Side-chain changes in an antibody Fv against a response regulatory domain

The target was a response regulatory domain-containing protein from Pseudobdellovibrionaceae.

Target sequence: MVRYIIADDAPFIHEIIKNVMPEGMFEHVGSAYNGLEAIDLVKRTLPDVVFLDFVMPAKSGVEAITEMKQIWPDLKIIGVSTVDNTGIIQMAMRNGMNTFLEKPFTKDTLFEALATVGYVVNSHQKMKESV

Starting Fv, numbered sequentially along each chain: VH: EVQLVQSGPELKKPGASVKVSCKASGYTFTFSFINWVRQAPGQGLEWMGWILVLTGKPTYADDFKGRFVFSLDTSVSTAYLQISSLKAEDTAVYYCERVDNGSNWGQGTLVTVSS VL: DIQVTQSPSSLSASVGDRVTITCITSTDEDFSMNWYQQKPGKVPKLLISGASYLQPGVPSRFSGSGSGTDFTLTISSLQPEDVATYYCLQSGDYSSTFGQGTKVEIK

Backbone model:
């Protein structure tokens, strides 16, 4: 089971992500609503993936990425954001954010982001290929 | 392995145009930034701007608003820098940098502008 | 229109010396400080992001510190392979700016 957390100050985003994620493959292990909570949650759960709203106060979001990666270097960080502030997306990427997911997102774009960080979801009749 | 392979060196006369390519491989191109950076001979690095591949939206440094155009062809995972009305002062090595969980650089493209 | 002043422009030091390079920015708002190394004839390489986050594979003798407008790259014990020009990059919401560079040489 791939263990994930959600860090976003908008509660409805947590519900959307949980409803889309395949429960047979992924386990939600916690939610955080600010950067400090997110860091504590990473420490406590050591998840495989975090969905992180990095536009929660811009500097604290980028600092949280750096600290999460120091605590858990194998963590995959998927930033969740609108693309109207591309500079902060780039700052986050330099600091260890693995990829991003544009709001609003679909099931397909969420799965593409997961695949980018190494978690391929088989949503088709076609056989899933390893490697 | 992430790779950025740039087009070969160019020798141009003042007033001409040049188009530098930066072909990316080994990753999903859509979720990346491409920065363009120049380095005149014996000089430091100069940030020119970036383009977000997802949107095709470029951002230019102030000194590069005008004759410098960033573009993409996503079907071949390639970013482009076009420079029009070339001046002798445009003589430099032009780098593309991919920003995605770190930093990867193309090998650089020397553009020489000489009469 | 953010200004970044990097100092010194060059330095010469012995193997084993502690080396310090400083970048001062014109603003303390909405940016991230990064450090790049460019060895002679090579492409730039990111060493440090977010002022202090050491990139994977970079030797631990490199460190970054600072906040506000003052930022420092430190090489705790200079090695022959550290001969390079070092650049800070201030990365902001809508622009980025390189420092002028610091050429590091061995005495």
């Amino acid at each position: 089971m791939v263990r994930y957390i959600i860090a976003d100050d908008a509660p409805f985003i947590h519900e959307i992500i949980k409803n889309v994620m395949p429960e047979g493959m992924f386990e939600h292990v916690g939610s955080a609503y600010n950067g400090l909570e997110a860091i504590d949650l990473v420490k406590r759960t050591l998840p495989d993936v975090v969905f992180l709203d990095f536009v929660m106060p811009a500097k604290s979001g980028v600092e949280a990425i750096t600290e999460m990666k120091q605590i858990w270097p194998d963590l995959k960080i998927i930033g969740v954001s609108t693309v109207d502030n591309t500079g902060i997306i780039q700052m986050a990427m330099r600091n260890g954010m693995n990829t991003f997911l544009e709001k609003p997102f679909t099931k397909d774009t969420l799965f593409e982001a997961l695949a980018t960080v190494g978690y391929v979801v088989n949503s088709h009749q076609k056989m899933k290929e390893s490697v | 392995e992430v790779q950025l392979v740039q087009s070969g060196p160019e020798l141009k006369k003042p007033g001409a145009s040049v188009k530098v390519s930066c072909k990316a491989s080994g990753y999903t191109f859509t979720f990346s930034f491409i920065n363009w950076v120049r380095q005149a001979p014996g000089q430091g690095l100069e940030w020119m701007g970036w383009i977000l591949v997802l949107t095709g939206k470029p951002t230019y440094a102030d000194d590069f608003k005008g004759r410098f155009v960033f573009s993409l062809d996503t079907s071949v995972s390639t970013a482009y820098l076009q420079i029009s009305s070339l001046k002798a002062e445009d003589t430099a090595v032009y780098y593309c940098e991919r920003v995605d969980n770190g930093s990867n650089w193309g090998q650089g493209t020397l553009v020489t502008v000489s009469s | 229109d953010i200004q970044v002043t990097q100092s010194p422009s060059s330095l010469s030091a012995s193997v084993g010396d502690r080396v310090t390079i400083t970048c001062i920015t014109s603003t303390d708002e909405d940016f991230s400080m990064n450090w790049y190394q460019q060895k002679p004839g090579k492409v730039p390489k990111l060493l440090i992001s977010g002022a202090s986050y050491l990139q994977p594979g970079v030797p631990s003798r490199f460190s970054g510190s600072g906040s506000g407008t003052d930022f420092t790259l430190t090489i705790s014990s200079l090695q022959p392979e550290d001969v390079a020009t070092y650049y800070c990059l201030q990365s902001g919401d809508y622009s980025s700016t390189f420092g002028q560079g610091t050429k590091v040489e061995i005495k």

All structures and effects on binding were predicted by a computer model, and none was measured.

The first mutant, light D30R + light S91Y, was predicted to bind far worse than the starting design, which served as the reference. Light D30 had only grazed target K59 and M91, whereas light S91 in CDR-L3 had formed a hydrogen bond with target R94. The mutant could not be placed reliably on the target. A tyrosine ring may have been too bulky beside R94, but the two changes were not tested separately.

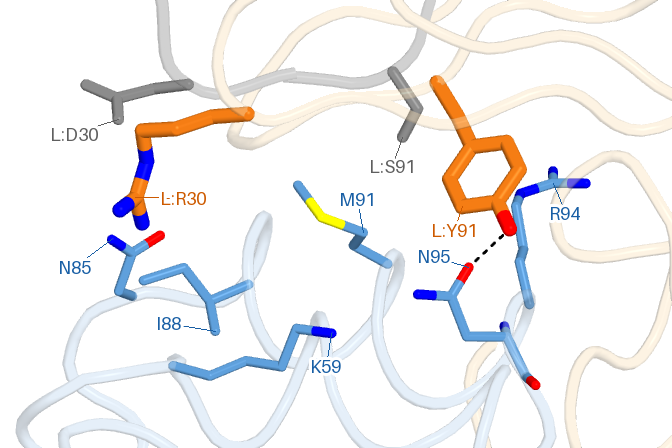
Light D30R + light S91Y with target K59, M91 and R94, showing old side chains in gray, new ones in orange and target residues in blue. Dashes in these pictures mark polar contacts in a single prediction; the description keeps to bonds found in a majority of the models.

Heavy N35Y + light N34P was predicted to be severely damaging. In the reference, heavy N35 hydrogen-bonded to target Q90 and light N34 lay against target R94, one turn further along the same helix. No dependable model of the mutant complex emerged. Tyrosine is much larger than asparagine, and proline restricts the backbone, so either change could have disturbed the fit.

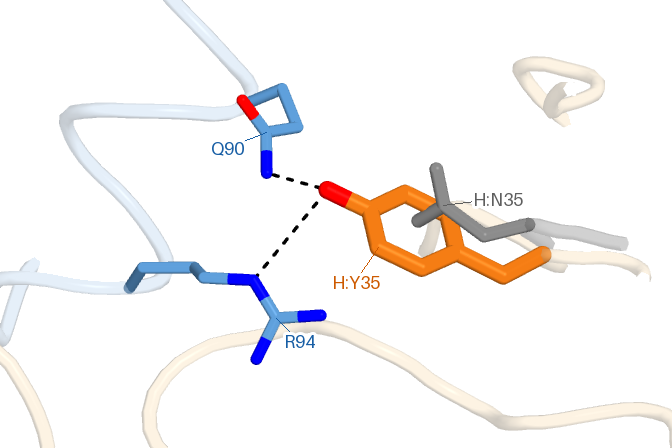
Heavy N35Y with target Q90 and R94.

With heavy F31Y, predicted binding was improved. This CDR-H1 phenylalanine had rested on F100, in a strand of the target. Tyrosine kept that contact and also packed against target E112 and hydrogen-bonded to it. Elsewhere, light D93 gained a hydrogen bond and packing with target N85, while light S32 lost its bond to target N95. The likely benefit was a hydroxyl able to reach a carboxylate without giving up the ring contact. This mutant became the reference.

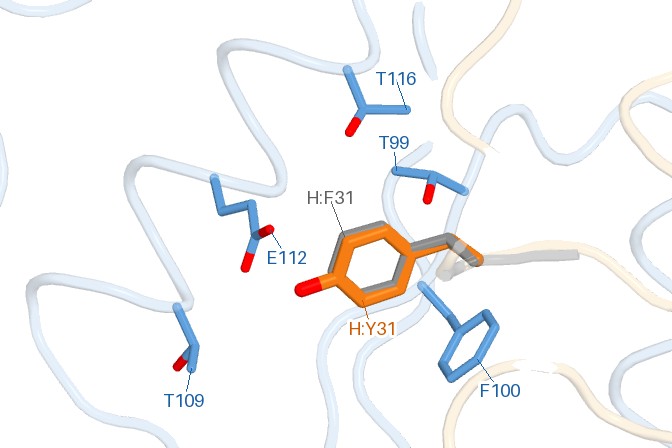
Heavy F31Y with target F100, E112 and neighboring residues.

Heavy L52D was far inferior by the score and was discarded. The CDR-H2 leucine had fitted against target V83, T86 and F100, but aspartate made only a faint contact with T86. Heavy T28 also lost contact with target T116, and the bond from light D93 to target N85 disappeared. A short, charged side chain was probably a poor match for this largely nonpolar patch, where it would shed water with little in return.

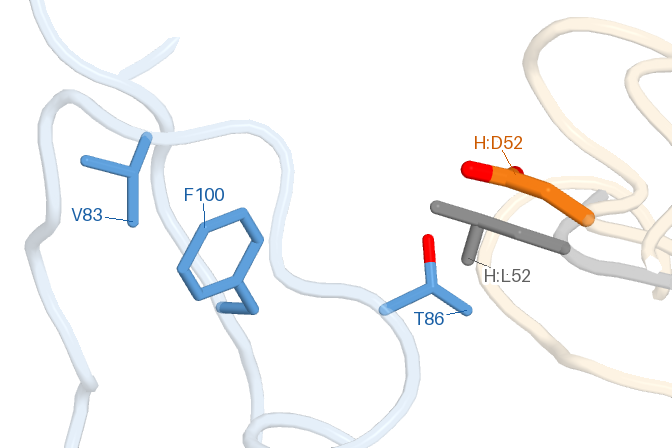
Heavy L52D with target V83, T86 and F100.

The change heavy F33L was predicted to weaken binding greatly. Heavy F33, in CDR-H1, had spread across T86, I89, Q90 and M93 on one face of a target helix. With leucine, the model found no convincing arrangement of the complex. Since leucine is also nonpolar, hydrophobicity alone appeared insufficient, and the broad, flat shape of the ring may have mattered.

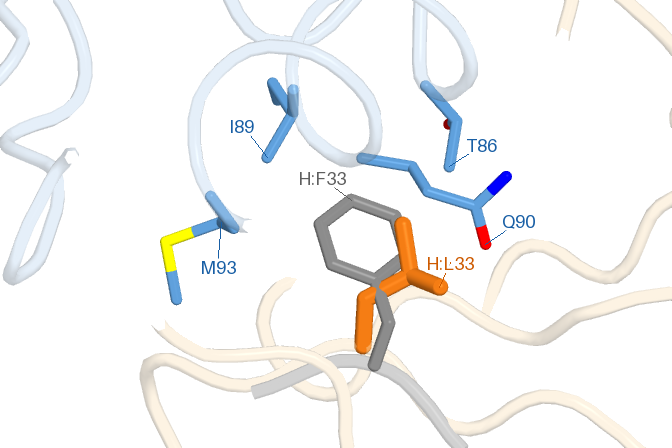
Heavy F33L with target T86, I89, Q90 and M93.

Heavy F33H was predicted to be highly damaging, and the reference kept its phenylalanine. The position of the Fv on the target was again uncertain. Histidine has a flat aromatic ring, but a smaller and more polar one, which may have been ill suited to target I89 and M93. The two replacements suggested that shape and nonpolar character were needed together.

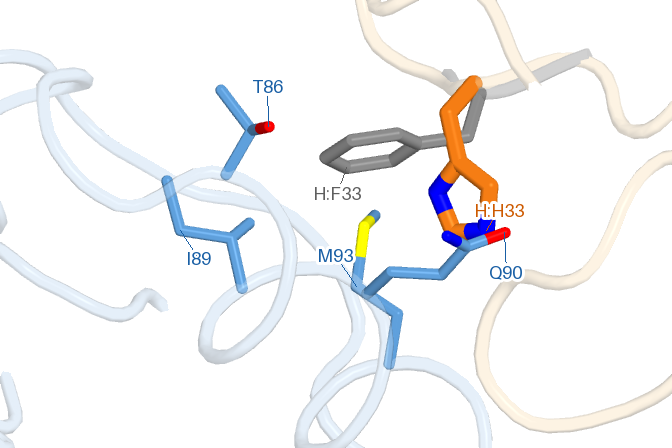
Heavy F33H, overlaid on the reference pose, with target T86, I89, Q90 and M93.

Heavy D100S was superior by the score and became the reference. The aspartate in CDR-H3 had packed against target M93, whereas serine only brushed target M93, M97 and N98. Light D93 gained contact with target I88 and lost its hydrogen bond to target N85. These contacts did not readily explain the gain, although removing a negative charge from beside a nonpolar methionine may have helped.

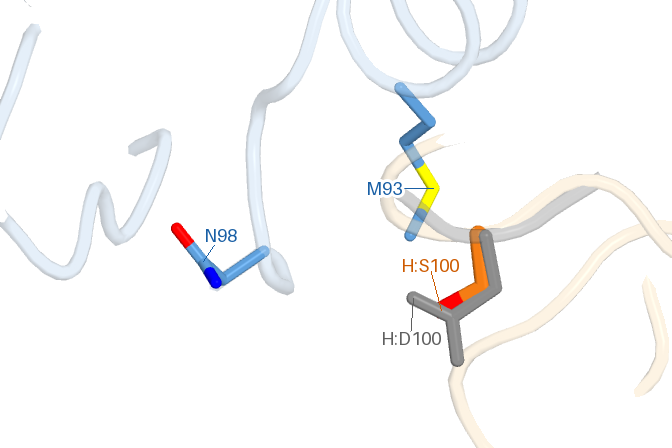
Heavy D100S with target M93 and N98.

Light S49T left predicted binding essentially unchanged. The framework serine had hydrogen-bonded to the backbone of target R94 and had both packed against and bonded to target N95. Threonine kept the backbone bond and packed against R94, but gave up the N95 contacts. The exchange appeared roughly even, as might be expected of two small hydroxyl side chains, and serine was retained.

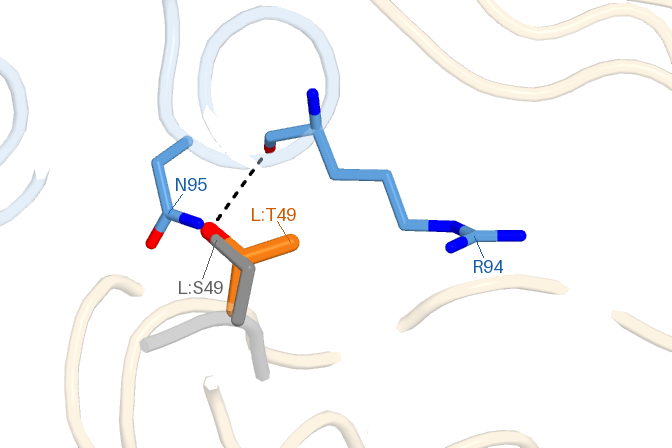
Light S49T with target R94 and N95.

The mutant light F31D + light Y53H was predicted to bind worse and was set aside. Light F31, in CDR-L1, had made slight contact with target K59 and M91, and aspartate kept only a trace of the latter. Light Y53, in CDR-L2, had lain against the helical target residues T66 and Q70, while histidine scarcely reached T66 and N95. Lost tyrosine packing was a plausible cause, though the new charge at light 31 could also have contributed.

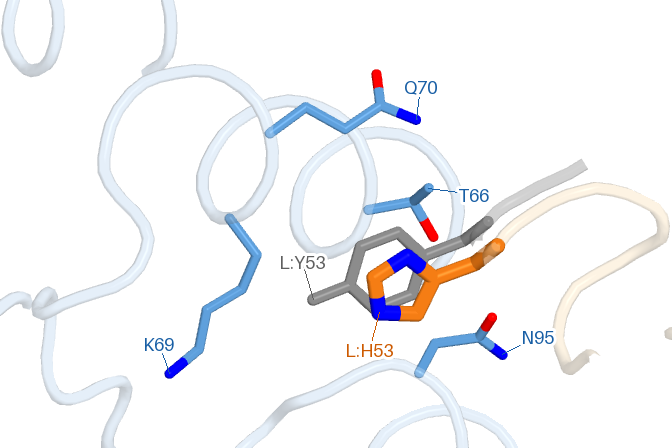
Light Y53H with target T66, K69, Q70 and N95.

For heavy Y31V + heavy W50L, predicted binding was sharply reduced. Heavy Y31 had engaged target F100 and E112, and heavy W50 in CDR-H2 had hydrogen-bonded to target T86 while covering G87 and Q90. The mutant had no reliable docked structure. Each change replaced a large ring bearing a hydrogen-bond donor with a smaller aliphatic group, and their shares of the loss could not be separated.

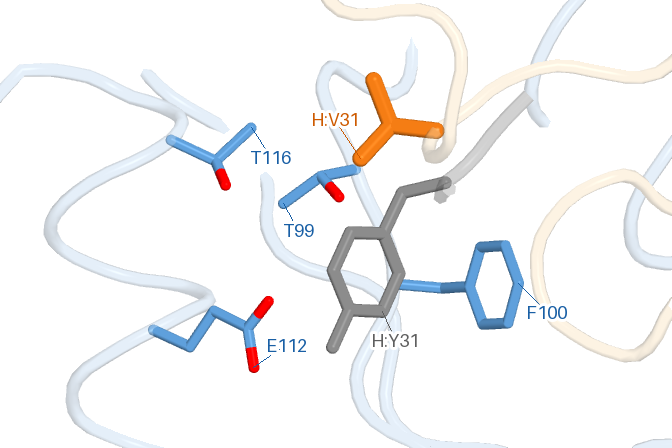
Heavy Y31V with target T99, F100, E112 and T116.

Heavy L54Y was predicted to be advantageous. The CDR-H2 leucine had touched target F100 and E102. Tyrosine preserved these contacts, extended to target V83 and formed a hydrogen bond with E102, while heavy L52 lost its own contact with V83. As at heavy 31, tyrosine seemed to suit a place where a nonpolar surface bordered a glutamate, offering a ring to one and a hydroxyl to the other. This mutant was carried forward as the reference.

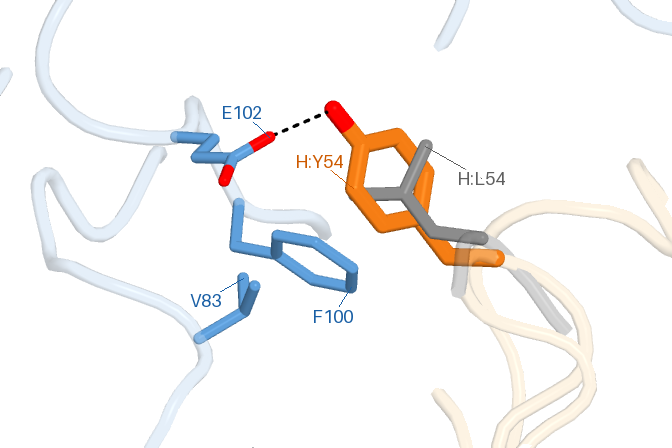
Heavy L54Y with target V83, F100 and E102.

Light S32V + light D93Y was inferior by the score and was not kept. Valine at light 32 still touched target M91 but could not make the serine's hydrogen bond to target N95. Light D93, in CDR-L3, had packed against target N85 and I88 and shared a backbone hydrogen bond with G87. Tyrosine instead met target A58, I88 and M91, and the backbone bond was gone. The new packing apparently did not make up for the lost polar contacts, although neither change could be blamed individually.

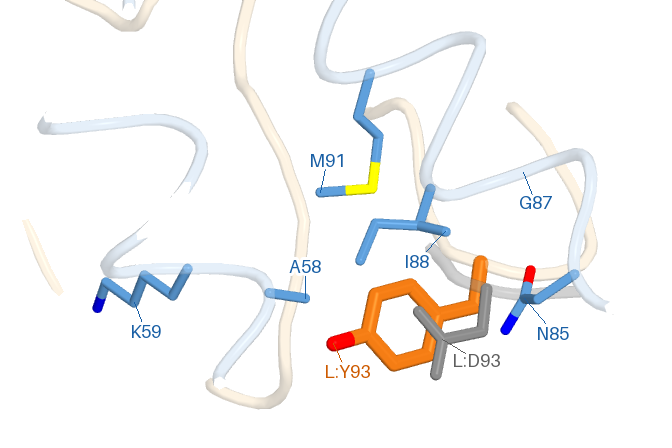
Light D93Y with target A58, N85, G87, I88 and M91.

Light S52T was predicted to be tolerated, scoring about the same as the reference. Neither serine nor threonine at this CDR-L2 position made lasting contact with the target, so the added methyl group presumably had little to act on. The reference stayed as it was.

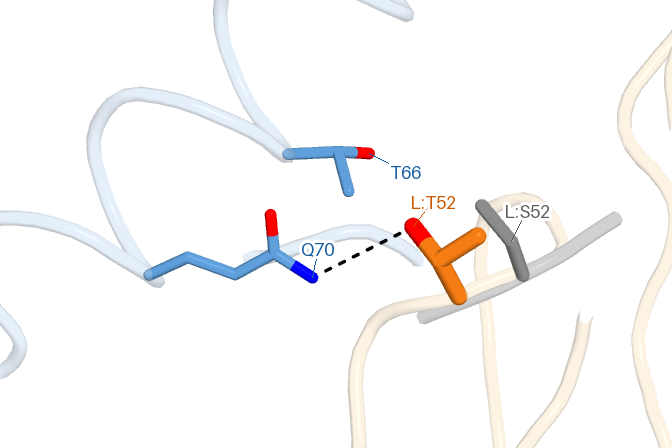
Light S52T with target T66 and Q70.

The mutant heavy T30K + light D30L was predicted to bind better and became the reference. Heavy T30, in CDR-H1, had lacked a consistent partner, but lysine formed a salt bridge with target E112. Light 30 remained marginal, its faint contacts shifting from target A58, K59 and M91 to I88 and M91. Light Y53 gained contact with target K69, while light S32 lost its bond to target N95 and light D93 its packing on target I88. The salt bridge was the most evident explanation, but a contribution from the leucine could not be excluded.

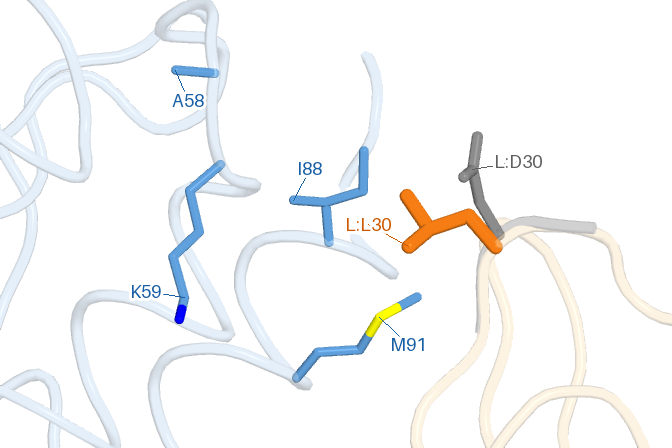
Light D30L with target A58, K59, I88 and M91.

Heavy Y31I + light G50R was far inferior by the score and was rejected. In the reference, heavy Y31 contacted target F100 and E112, and the backbone of light G50 in CDR-L2 hydrogen-bonded to target N95. The mutant complex could not be modelled with confidence. Isoleucine lacked the ring and hydroxyl, while arginine added bulk and positive charge near target R94. Either might have been responsible.

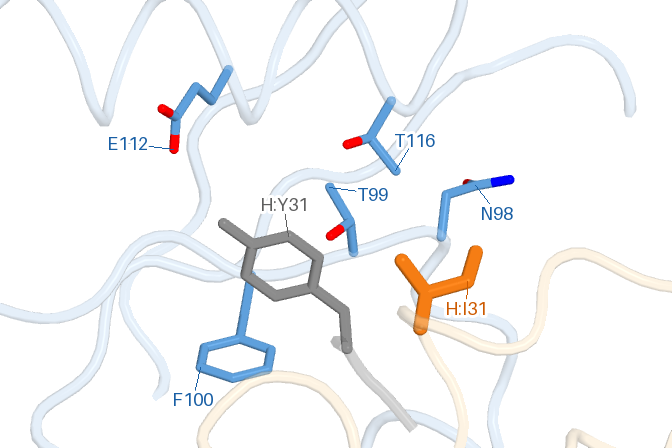
Heavy Y31I with target F100, E112 and neighboring residues.

With heavy F33V, predicted binding was reduced, and phenylalanine was retained. Valine touched target Q90 but no longer reached T86, I89 or M93. Light S91 switched its hydrogen bond from target R94 to Q90, light S49 lost its bond to target N95, and light D93 lost contact with target N85. Poorer coverage of the helix probably accounted for the decline. The contacts did not explain why valine was less damaging than leucine or histidine.

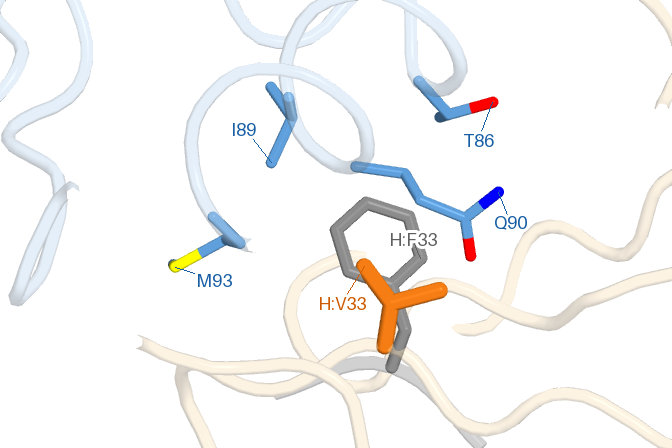
Heavy F33V with target T86, I89, Q90 and M93.

The best design overall carried heavy T30K + heavy F31Y + heavy L54Y + heavy D100S + light D30L. It was predicted to bind far better than the starting design, and its interface was modelled with confidence.

Final sequence: VH: EVQLVQSGPELKKPGASVKVSCKASGYTFKYSFINWVRQAPGQGLEWMGWILVYTGKPTYADDFKGRFVFSLDTSVSTAYLQISSLKAEDTAVYYCERVSNGSNWGQGTLVTVSS VL: DIQVTQSPSSLSASVGDRVTITCITSTDELFSMNWYQQKPGKVPKLLISGASYLQPGVPSRFSGSGSGTDFTLTISSLQPEDVATYYCLQSGDYSSTFGQGTKVEIK

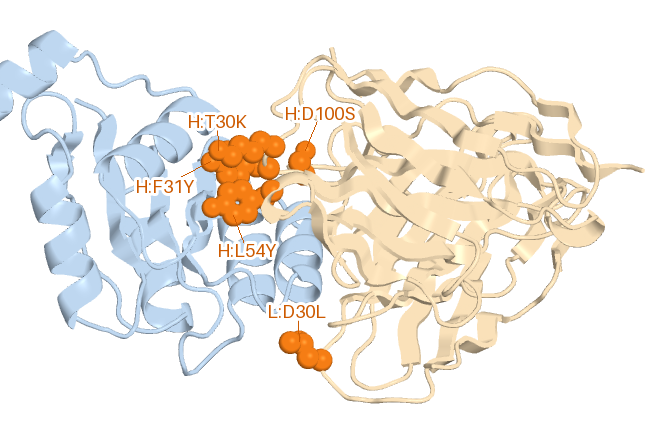
The whole final complex, with the target in pale blue, the binder in pale orange and side chains that differ from the start as orange spheres.

The predictions favored a binder that gripped the target helix from T86 to N95 with both nonpolar and polar groups. Phenylalanine at heavy 33 was preferred to every replacement tried, and heavy W50 and V99 covered the helix alongside it. Heavy N35 bonded to target Q90, while target R94 was held by a salt bridge from heavy E97 and hydrogen bonds from light Y36, S49, Q55 and S91. Light G50 and D93 added backbone bonds to target N95 and G87, respectively. These positions were best preserved, though most were changed only in pairs or not at all.

Around target F100, the predictions favored nonpolar packing edged with partners for the glutamates: leucine at heavy 52, and tyrosines at heavy 31 and 54 reaching target E112 and E102. Lysine at heavy 30, introduced together with leucine at light 30, supplied a complementary charge for E112. The predictions argued against aspartate beside nonpolar target residues, at heavy 52 or heavy 100, and against trading interface aromatics for smaller side chains. Less certainly, they disfavored bulky residues or proline at the small positions surrounding target Q90, R94 and N95.